Client: Which surface of the target does this nanobody cover? The target is a DUF2283 domain-containing protein from Methanobrevibacter.

Target sequence: MQAFKLNYIYDYEYDLVDLTIKNDFKYLKSIEICKGIILDFDENYCPVAIEMISASKILGIDKKFLVSPDINMSISVNDDLIKLEINFTFVDNKLEQDVSIKQNIANNYGIPSIETLLSTA

Starting nanobody: QLQLVESGGGLVQAGGSMRLSCAASGTKTIYLMGWHRQAPGKQRELVARISRVTPVYDDSVKGRFTISRDNTKNTVYLQMNSLKVEDTAVYYCAAILFEDTTSMGDFNYWGQGTQVTVSS

Here is the predicted structure of the unmutated complex.
Amino acid sequence: MQAFKLNYIYDYEYDLVDLTIKNDFKYLKSIEICKGIILDFDENYCPVAIEMISASKILGIDKKFLVSPDINMSISVNDDLIKLEINFTFVDNKLEQDVSIKQNIANNYGIPSIETLLSTA
Amino acid sequence: QLQLVESGGGLVQAGGSMRLSCAASGTKTIYLMGWHRQAPGKQRELVARISRVTPVYDDSVKGRFTISRDNTKNTVYLQMNSLKVEDTAVYYCAAILFEDTTSMGDFNYWGQGTQVTVSS
Repeated sequence: MQAFKLNYIYDYEYDLVDLTIKNDFKYLKSIEICKGIILDFDENYCPVAIEMISASKILGIDKKFLVSPDINMSISVNDDLIKLEINFTFVDNKLEQDVSIKQNIANNYGIPSIETLLSTA
Repeated sequence: QLQLVESGGGLVQAGGSMRLSCAASGTKTIYLMGWHRQAPGKQRELVARISRVTPVYDDSVKGRFTISRDNTKNTVYLQMNSLKVEDTAVYYCAAILFEDTTSMGDFNYWGQGTQVTVSS
């Protein structure tokens, strides 16, 4: 189990979410988990970054809620599957709300087993 | 700490094509790479920028220019097709690091520039 802190950037105009670990890394490759969600791995096969394209549409929330969310993310890889869970927490009318993405894809990429937790906080 | 080294540029006839390259040195994680240009007597303007995968273009170059990024090499490319005399300018590579990202608007690192001249 590895744990990392994330940098979060939201491009409001183009509706792009970019998340990357705060540590320096050497990029190896990207995998498209599903339409509009790209996961990056470093040379040690550690998950290091995600970009979400049309993020408000994927999440089904107003763009204003993506300005300053709290984000928690888990990535689990075994021989069969790559599992991604991303939770966005935000405040709407003084009430805390959250929305999650859960995606599984086949591990046809030869990525070794790993479990990684990532958060903005 | 981050150096940007541009290559490409030169003289080309209108309707022609040219490819610019910009390699970044260093170990820092780059959020945005992009190209700006400055024609004589004009302000520097954005041409194109790219996050890790998603390009954005100025309207004046859409459909003619393509930006791409090789994250393995920390290199950004600008393929310029159907060049017009109005594209004549000094082209500057620019970057923003993730660690510098409290504001989206301001590129912090700049190359030396490369001249592109489109003759009629």

Consultant: It covers a set of strands where acidic and hydrophobic side chains lie together, plus a neighbouring loop and a bit of helix. The structures and binding outcomes here are all computed, with no measurements behind them. Numbering runs sequentially along each chain and follows no antibody scheme.

Every mutation is in the binder. Each variant is made from, and compared with, the best design so far, which I call the reference.

Client: Is Arg52Gln likely to strengthen binding?

Consultant: No, it is predicted to be neutral. In CDR2, Arg52 forms a salt bridge with target Asp40. Glutamine gives that up and rests against target Phe25, Tyr27 and Asp40. The pose shifts, and binder Thr29 and Tyr31 gain hydrogen bonds while binder Val53 and Phe98 lose some packing. These changes may cancel out. The starting design remains the reference.

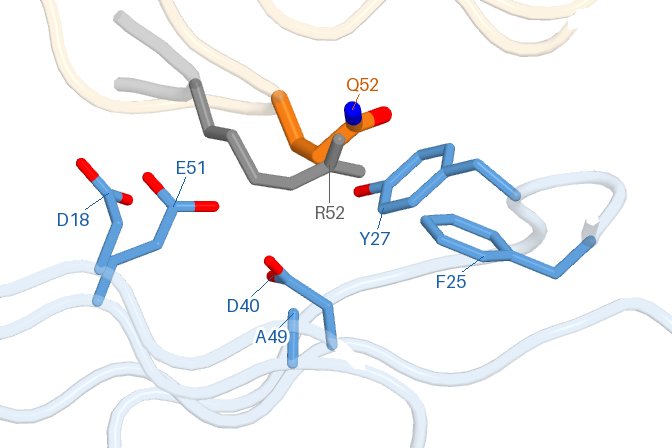
Arg52Gln, with the old side chain in gray, the new one in orange, and target residues including Phe25, Tyr27 and Asp40 in blue. The close-ups each come from a single predicted structure, whose polar contacts are dashed; the discussion ignores those that don't recur across predictions.

Client: How does Thr54Lys affect affinity for the target?

Consultant: Predicted affinity decreases. Thr54, also in CDR2, touches target Leu16 and hydrogen-bonds to target Glu51. Lysine lies along target Leu16 and Ile53, but loses that bond and forms no salt bridge in return. Binder Arg52 gains polar contacts with target Asp18 and Thr20, apparently too little to compensate. A short hydroxyl side chain seems to suit this spot better, and Thr54 stays.

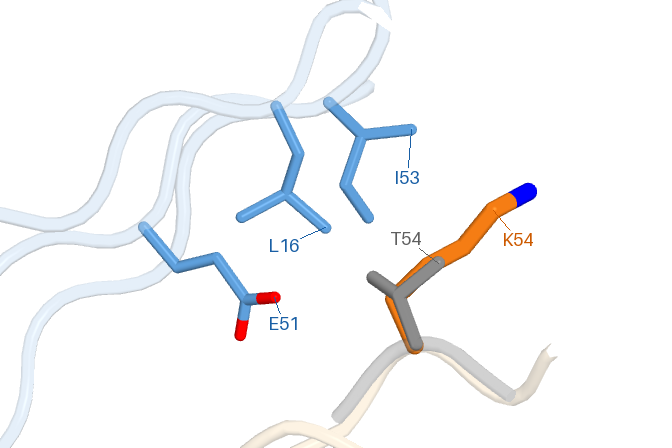
Thr54Lys beside target Leu16, Glu51 and Ile53.

Client: Would Tyr31Leu/Thr54Asp disrupt binding?

Consultant: Yes, the prediction is severe disruption. In the reference, Tyr31 of CDR1 lies against target Ile9 and Asp18, and binder Thr54 bonds to target Glu51. The variant cannot be placed reliably on the target, so there are no new contacts to read. Losing the aromatic ring could cost packing, and aspartate could repel the glutamate, but I cannot separate those effects. Neither mutation is kept.

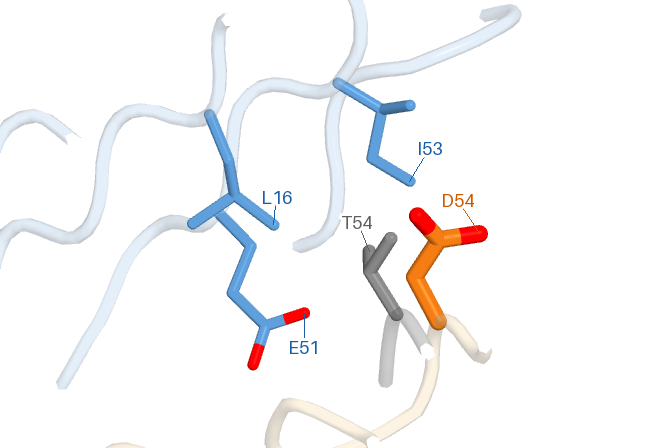
The Thr54Asp mutation of this pair, with target Leu16, Glu51 and Ile53.

Client: Does the Val53Thr variant bind more tightly than the reference?

Consultant: No, it is modelled as binding about as tightly. Val53 in CDR2 touches target Ile38 and Glu51, with a backbone hydrogen bond to the latter. Threonine has a similar branched shape and keeps both the isoleucine contact and the backbone bond. It trades packing against the glutamate for a hydrogen bond to it, seemingly an even exchange. The reference keeps valine.

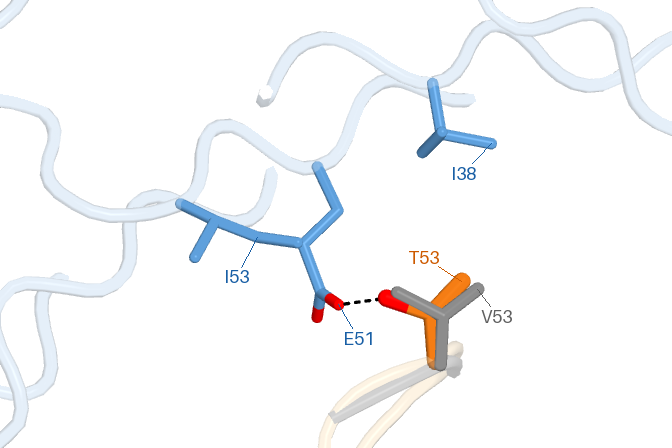
Val53Thr among target Ile38, Glu51 and Ile53.

Client: Should I expect Thr27Ser/Arg49Ser to leave binding intact, or change it?

Consultant: Expect a large change for the worse. Binder Thr27 in CDR1 only grazes target Asp24, whereas Arg49 in CDR2 forms a salt bridge with target Asp11. With both serines, no trustworthy bound arrangement emerges. Losing the salt bridge is the likelier cause, though that is an inference because the mutations come together. Both are dropped.

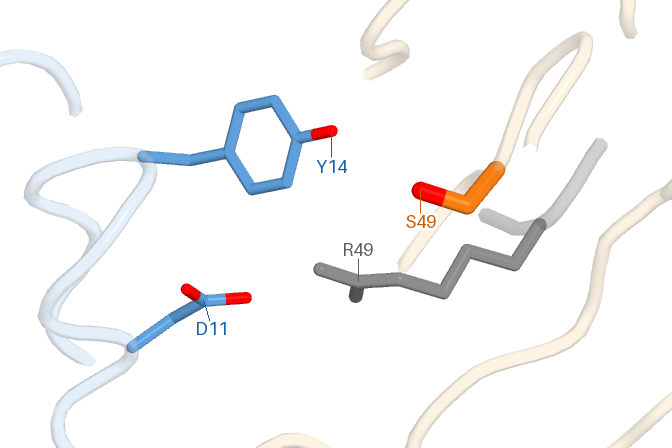
The Arg49Ser mutation of this pair, with target Asp11 and Tyr14.

Client: Is Arg52Lys/Phe98Leu favourable or unfavourable for binding?

Consultant: Favourable, by the predictions. Where binder Arg52 pairs with target Asp40, lysine forms its salt bridge with target Asp18, hydrogen-bonds to target Thr20 and lies against target Tyr27, Asp40 and Glu51. In CDR3, Phe98 covers target Ile9, Asp18 and Thr20, while the smaller leucine meets target Thr20 and Phe25. Binder Thr29 also gains hydrogen bonds and packing with target Asp24.

The new side chains may let the binder settle better against the target's loop, but neither can take the credit alone. This variant becomes the reference.

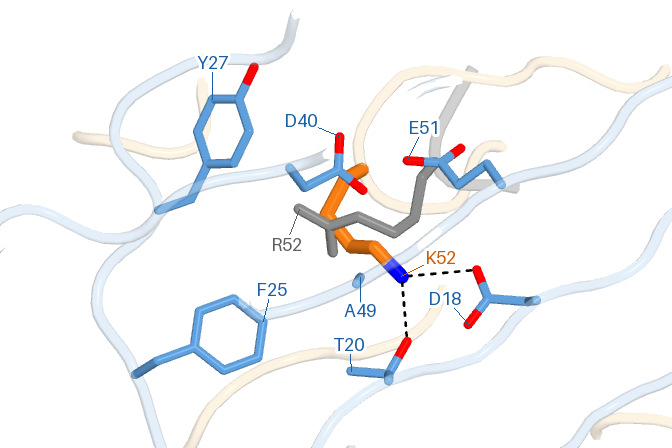
The Arg52Lys mutation of this pair, with target residues including Asp18, Thr20, Tyr27, Asp40 and Glu51.

Client: Is Thr101Ala likely to strengthen binding?

Consultant: Yes, and the predicted gain is large. In the reference, Thr101 of CDR3 only brushes target Asn7 and Ile9. Alanine makes a backbone hydrogen bond to that asparagine, and binder Met104 gains contact with target Leu16. Removing a branched side chain plausibly lets the main chain approach the target's strand, so a smaller residue can make the better contact. Ala101 joins the reference.

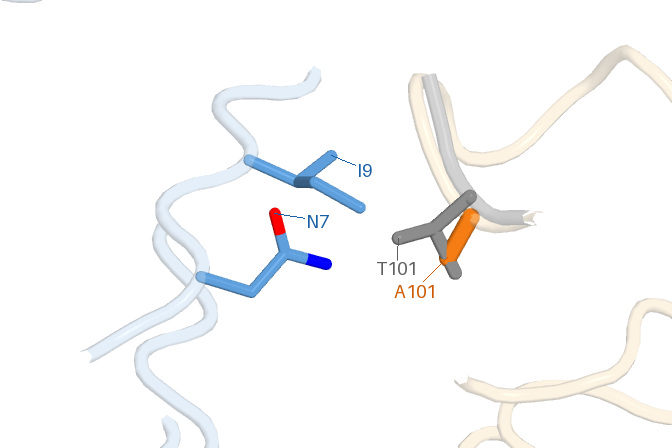
Thr101Ala next to target Asn7 and Ile9.

Client: What does Lys52Arg do to affinity?

Consultant: Computed affinity falls. Arginine retains lysine's links to target Asp18 and Thr20 and adds salt bridges to target Asp40 and Glu51. However, its aromatic contact moves from target Tyr27 to Phe25, binder Leu98 loses target Phe25, and binder Met104 loses target Ile9 and Asp11. In this setting, the added charge pairs may not repay the packing lost in CDR3. Lys52 stays.

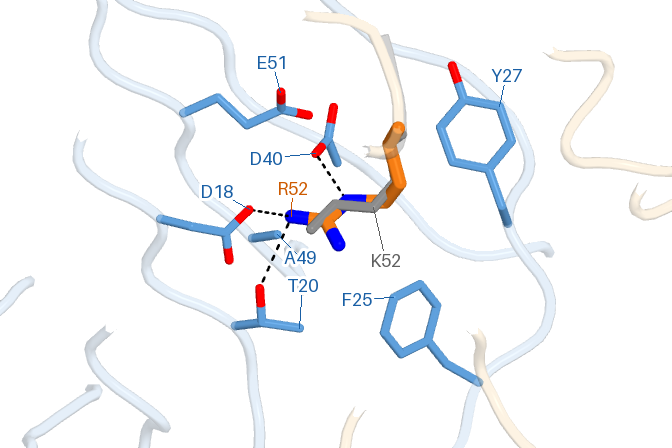
Lys52Arg surrounded by target residues including Asp18, Thr20, Phe25, Asp40 and Glu51.

Client: Would Ser51Leu disrupt binding?

Consultant: No, it is predicted to enhance it. The binder's Ser51, in CDR2, hydrogen-bonds to the target's Glu51. Leucine instead fits against target Leu16, Asp18 and Glu51. Binder Lys52 and Val53 gain backbone hydrogen bonds to that glutamate, and the lysine picks up target Phe25 while losing its bonds to target Asp18 and Thr20.

Even acidic side chains have carbon stems to pack against, and filling this space appears to be worth more than the polar contacts given up. Leu51 is carried into the reference.

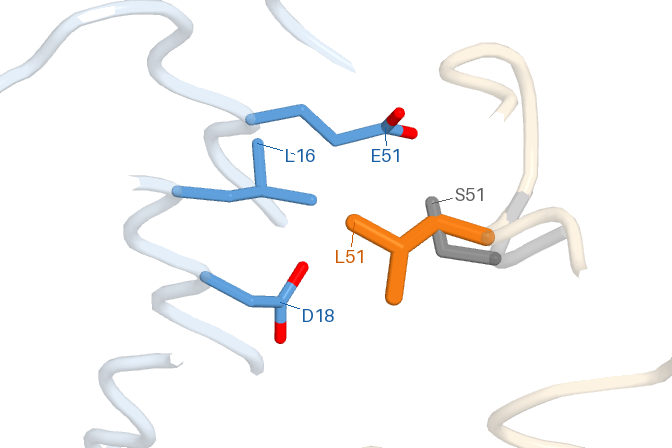
Ser51Leu with target Leu16, Asp18 and Glu51.

Client: Does the Thr29Ser variant hold the target more tightly than the reference does?

Consultant: No, about as tightly, according to the prediction. Thr29 in CDR1 lies against target Asp24 and Phe25 and hydrogen-bonds to both. Serine preserves the bonds involving backbone atoms, but loses the other bond to the aspartate and the packing against the phenylalanine. That suggests the retained contacts are enough. The reference is unchanged.

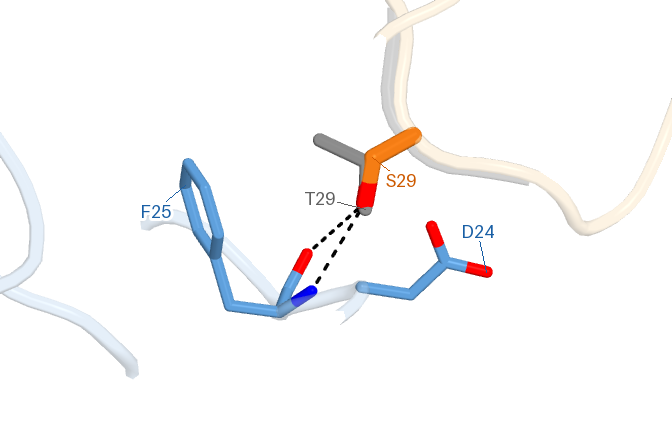
Thr29Ser beside target Asp24 and Phe25.

Client: Would you expect Thr29Asn/Leu51Gly to change binding or leave it intact?

Consultant: I expect it to change, and much for the worse. Binder Asn29 still bonds to target Asp24 and touches target Phe25, but lacks threonine's backbone-mediated bonds. Binder Gly51 hardly reaches target Glu51 and loses leucine's contacts with target Leu16 and Asp18. Elsewhere, binder Tyr31, Lys52 and Leu98 lose contacts, although CDR3 gains some with target Asn7 and Ile9.

An unfilled space, a more flexible CDR2 and a looser hold on the target's loop could all contribute. Neither mutation goes forward.

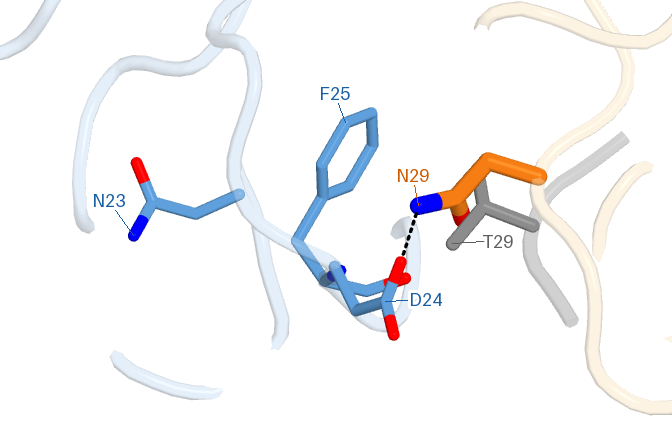
The Thr29Asn mutation of this pair, with target Asn23, Asp24 and Phe25.

Client: Would you call Lys52Arg/Thr54Ser favourable or unfavourable?

Consultant: Neither; it looks neutral in the predictions. Arginine forms salt bridges with target Asp18, Asp40 and Glu51 and a hydrogen bond to target Thr20, while giving up lysine's contact with target Phe25 and its backbone bond to the glutamate. Serine preserves threonine's hydrogen bonds to that same glutamate.

Again, extra salt bridges bring no gain. Arginine's earlier penalty is absent, perhaps because of binder Leu51 or Ser54, but the contacts do not settle why. The reference stands.

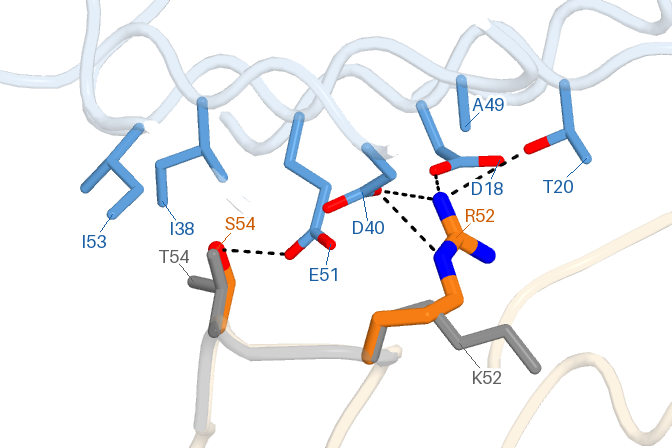
Lys52Arg/Thr54Ser with target residues including Asp18, Thr20, Asp40, Glu51 and Ile53.

Client: Is Ser103Glu likely to improve binding?

Consultant: No, the computed effect is neutral. This CDR3 position only skims target Ile9 with either side chain. The added negative charge is probably too peripheral to matter, even on an acidic target. Serine stays.

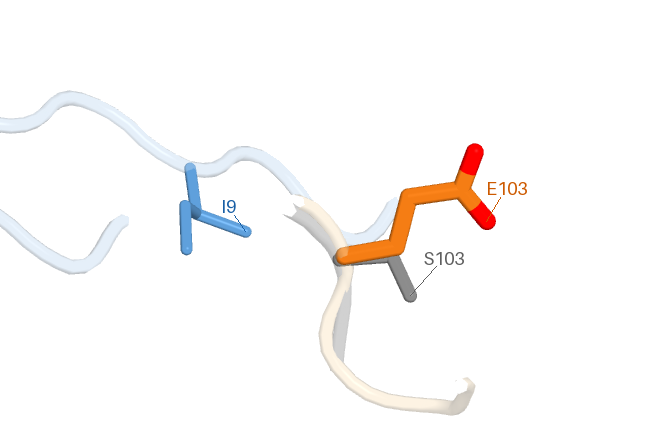
Ser103Glu near target Ile9.

Client: How would you evaluate the effect of Thr102Val on affinity?

Consultant: No discernible effect is predicted. Threonine and valine at this CDR3 position both make only glancing contact with target Ile9, so exchanging a hydroxyl for a methyl seems to bury nothing useful. Threonine is retained.

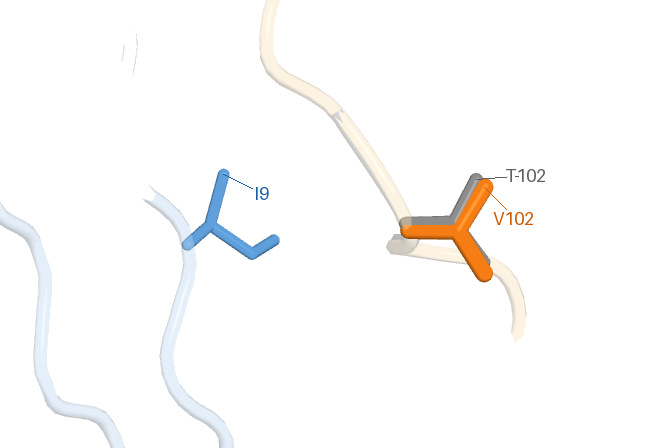
Thr102Val near target Ile9.

Client: Would Thr54Ser on its own disrupt binding?

Consultant: No, modelled binding looks undisturbed. Like threonine, serine touches target Leu16 and Ile53 and makes backbone and side-chain hydrogen bonds with target Glu51, which it now also packs against. Set beside the lysine result, this suggests that the hydroxyl matters and the methyl is dispensable. The reference keeps Thr54.

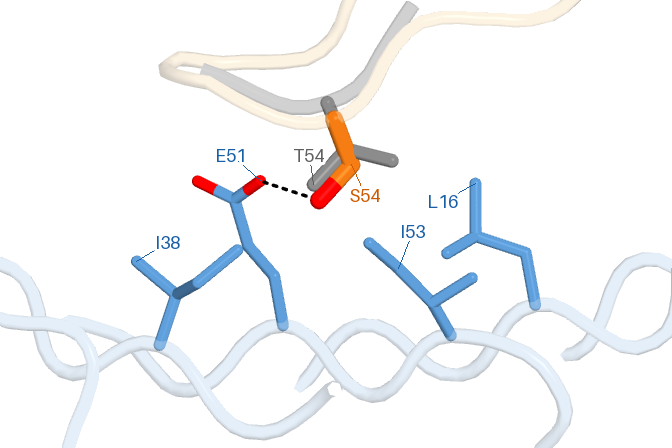
Thr54Ser with target Leu16, Ile38, Glu51 and Ile53.

Client: Which design comes out best overall?

Consultant: The one carrying Ser51Leu/Arg52Lys/Phe98Leu/Thr101Ala. It is predicted to bind far better than the starting nanobody, and its interface is modelled with confidence.

Final sequence: QLQLVESGGGLVQAGGSMRLSCAASGTKTIYLMGWHRQAPGKQRELVARILKVTPVYDDSVKGRFTISRDNTKNTVYLQMNSLKVEDTAVYYCAAILLEDATSMGDFNYWGQGTQVTVSS

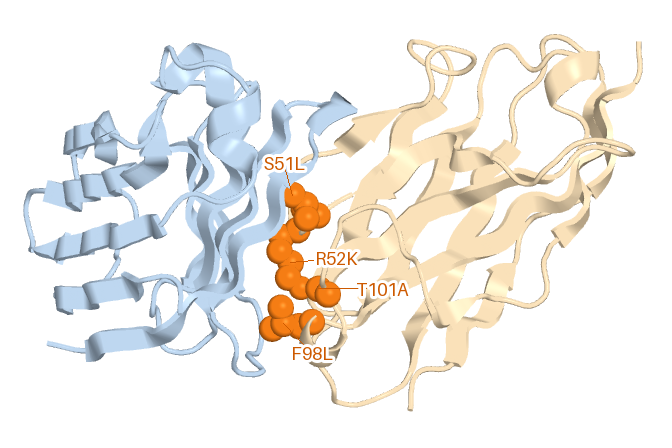
The whole final complex, with the target in pale blue, the binder in pale orange and the side chains that differ from the start as orange spheres.

Client: So what does this target want from a binder?

Consultant: The predictions favour close packing and backbone hydrogen bonds across its strands. In CDR2, that means leucine at position 51 against target Leu16, valine or threonine at 53 against target Ile38, and a small hydroxyl residue at 54 for target Glu51. Binder Arg49 supplies a positive partner for target Asp11, while lysine at binder position 52 matches or beats arginine.

In CDR1, they favour threonine or serine at 29 for the target's loop, and keeping Tyr31 over target Ile9 and Asp18. In CDR3, they favour a small residue at 101 whose backbone can reach target Asn7, with Leu98 and Met104 providing hydrophobic contact. The evidence for binder Tyr31, Arg49 and Leu98 comes from paired mutations, and that for Met104 from contacts alone. Binder positions 102 and 103 appear tolerant.

They argue against lysine at binder position 54, and against the combinations that put aspartate there, remove Arg49 or reduce Leu51 to glycine. Acidic as this surface is, they give no reason to add salt bridges at the expense of packing.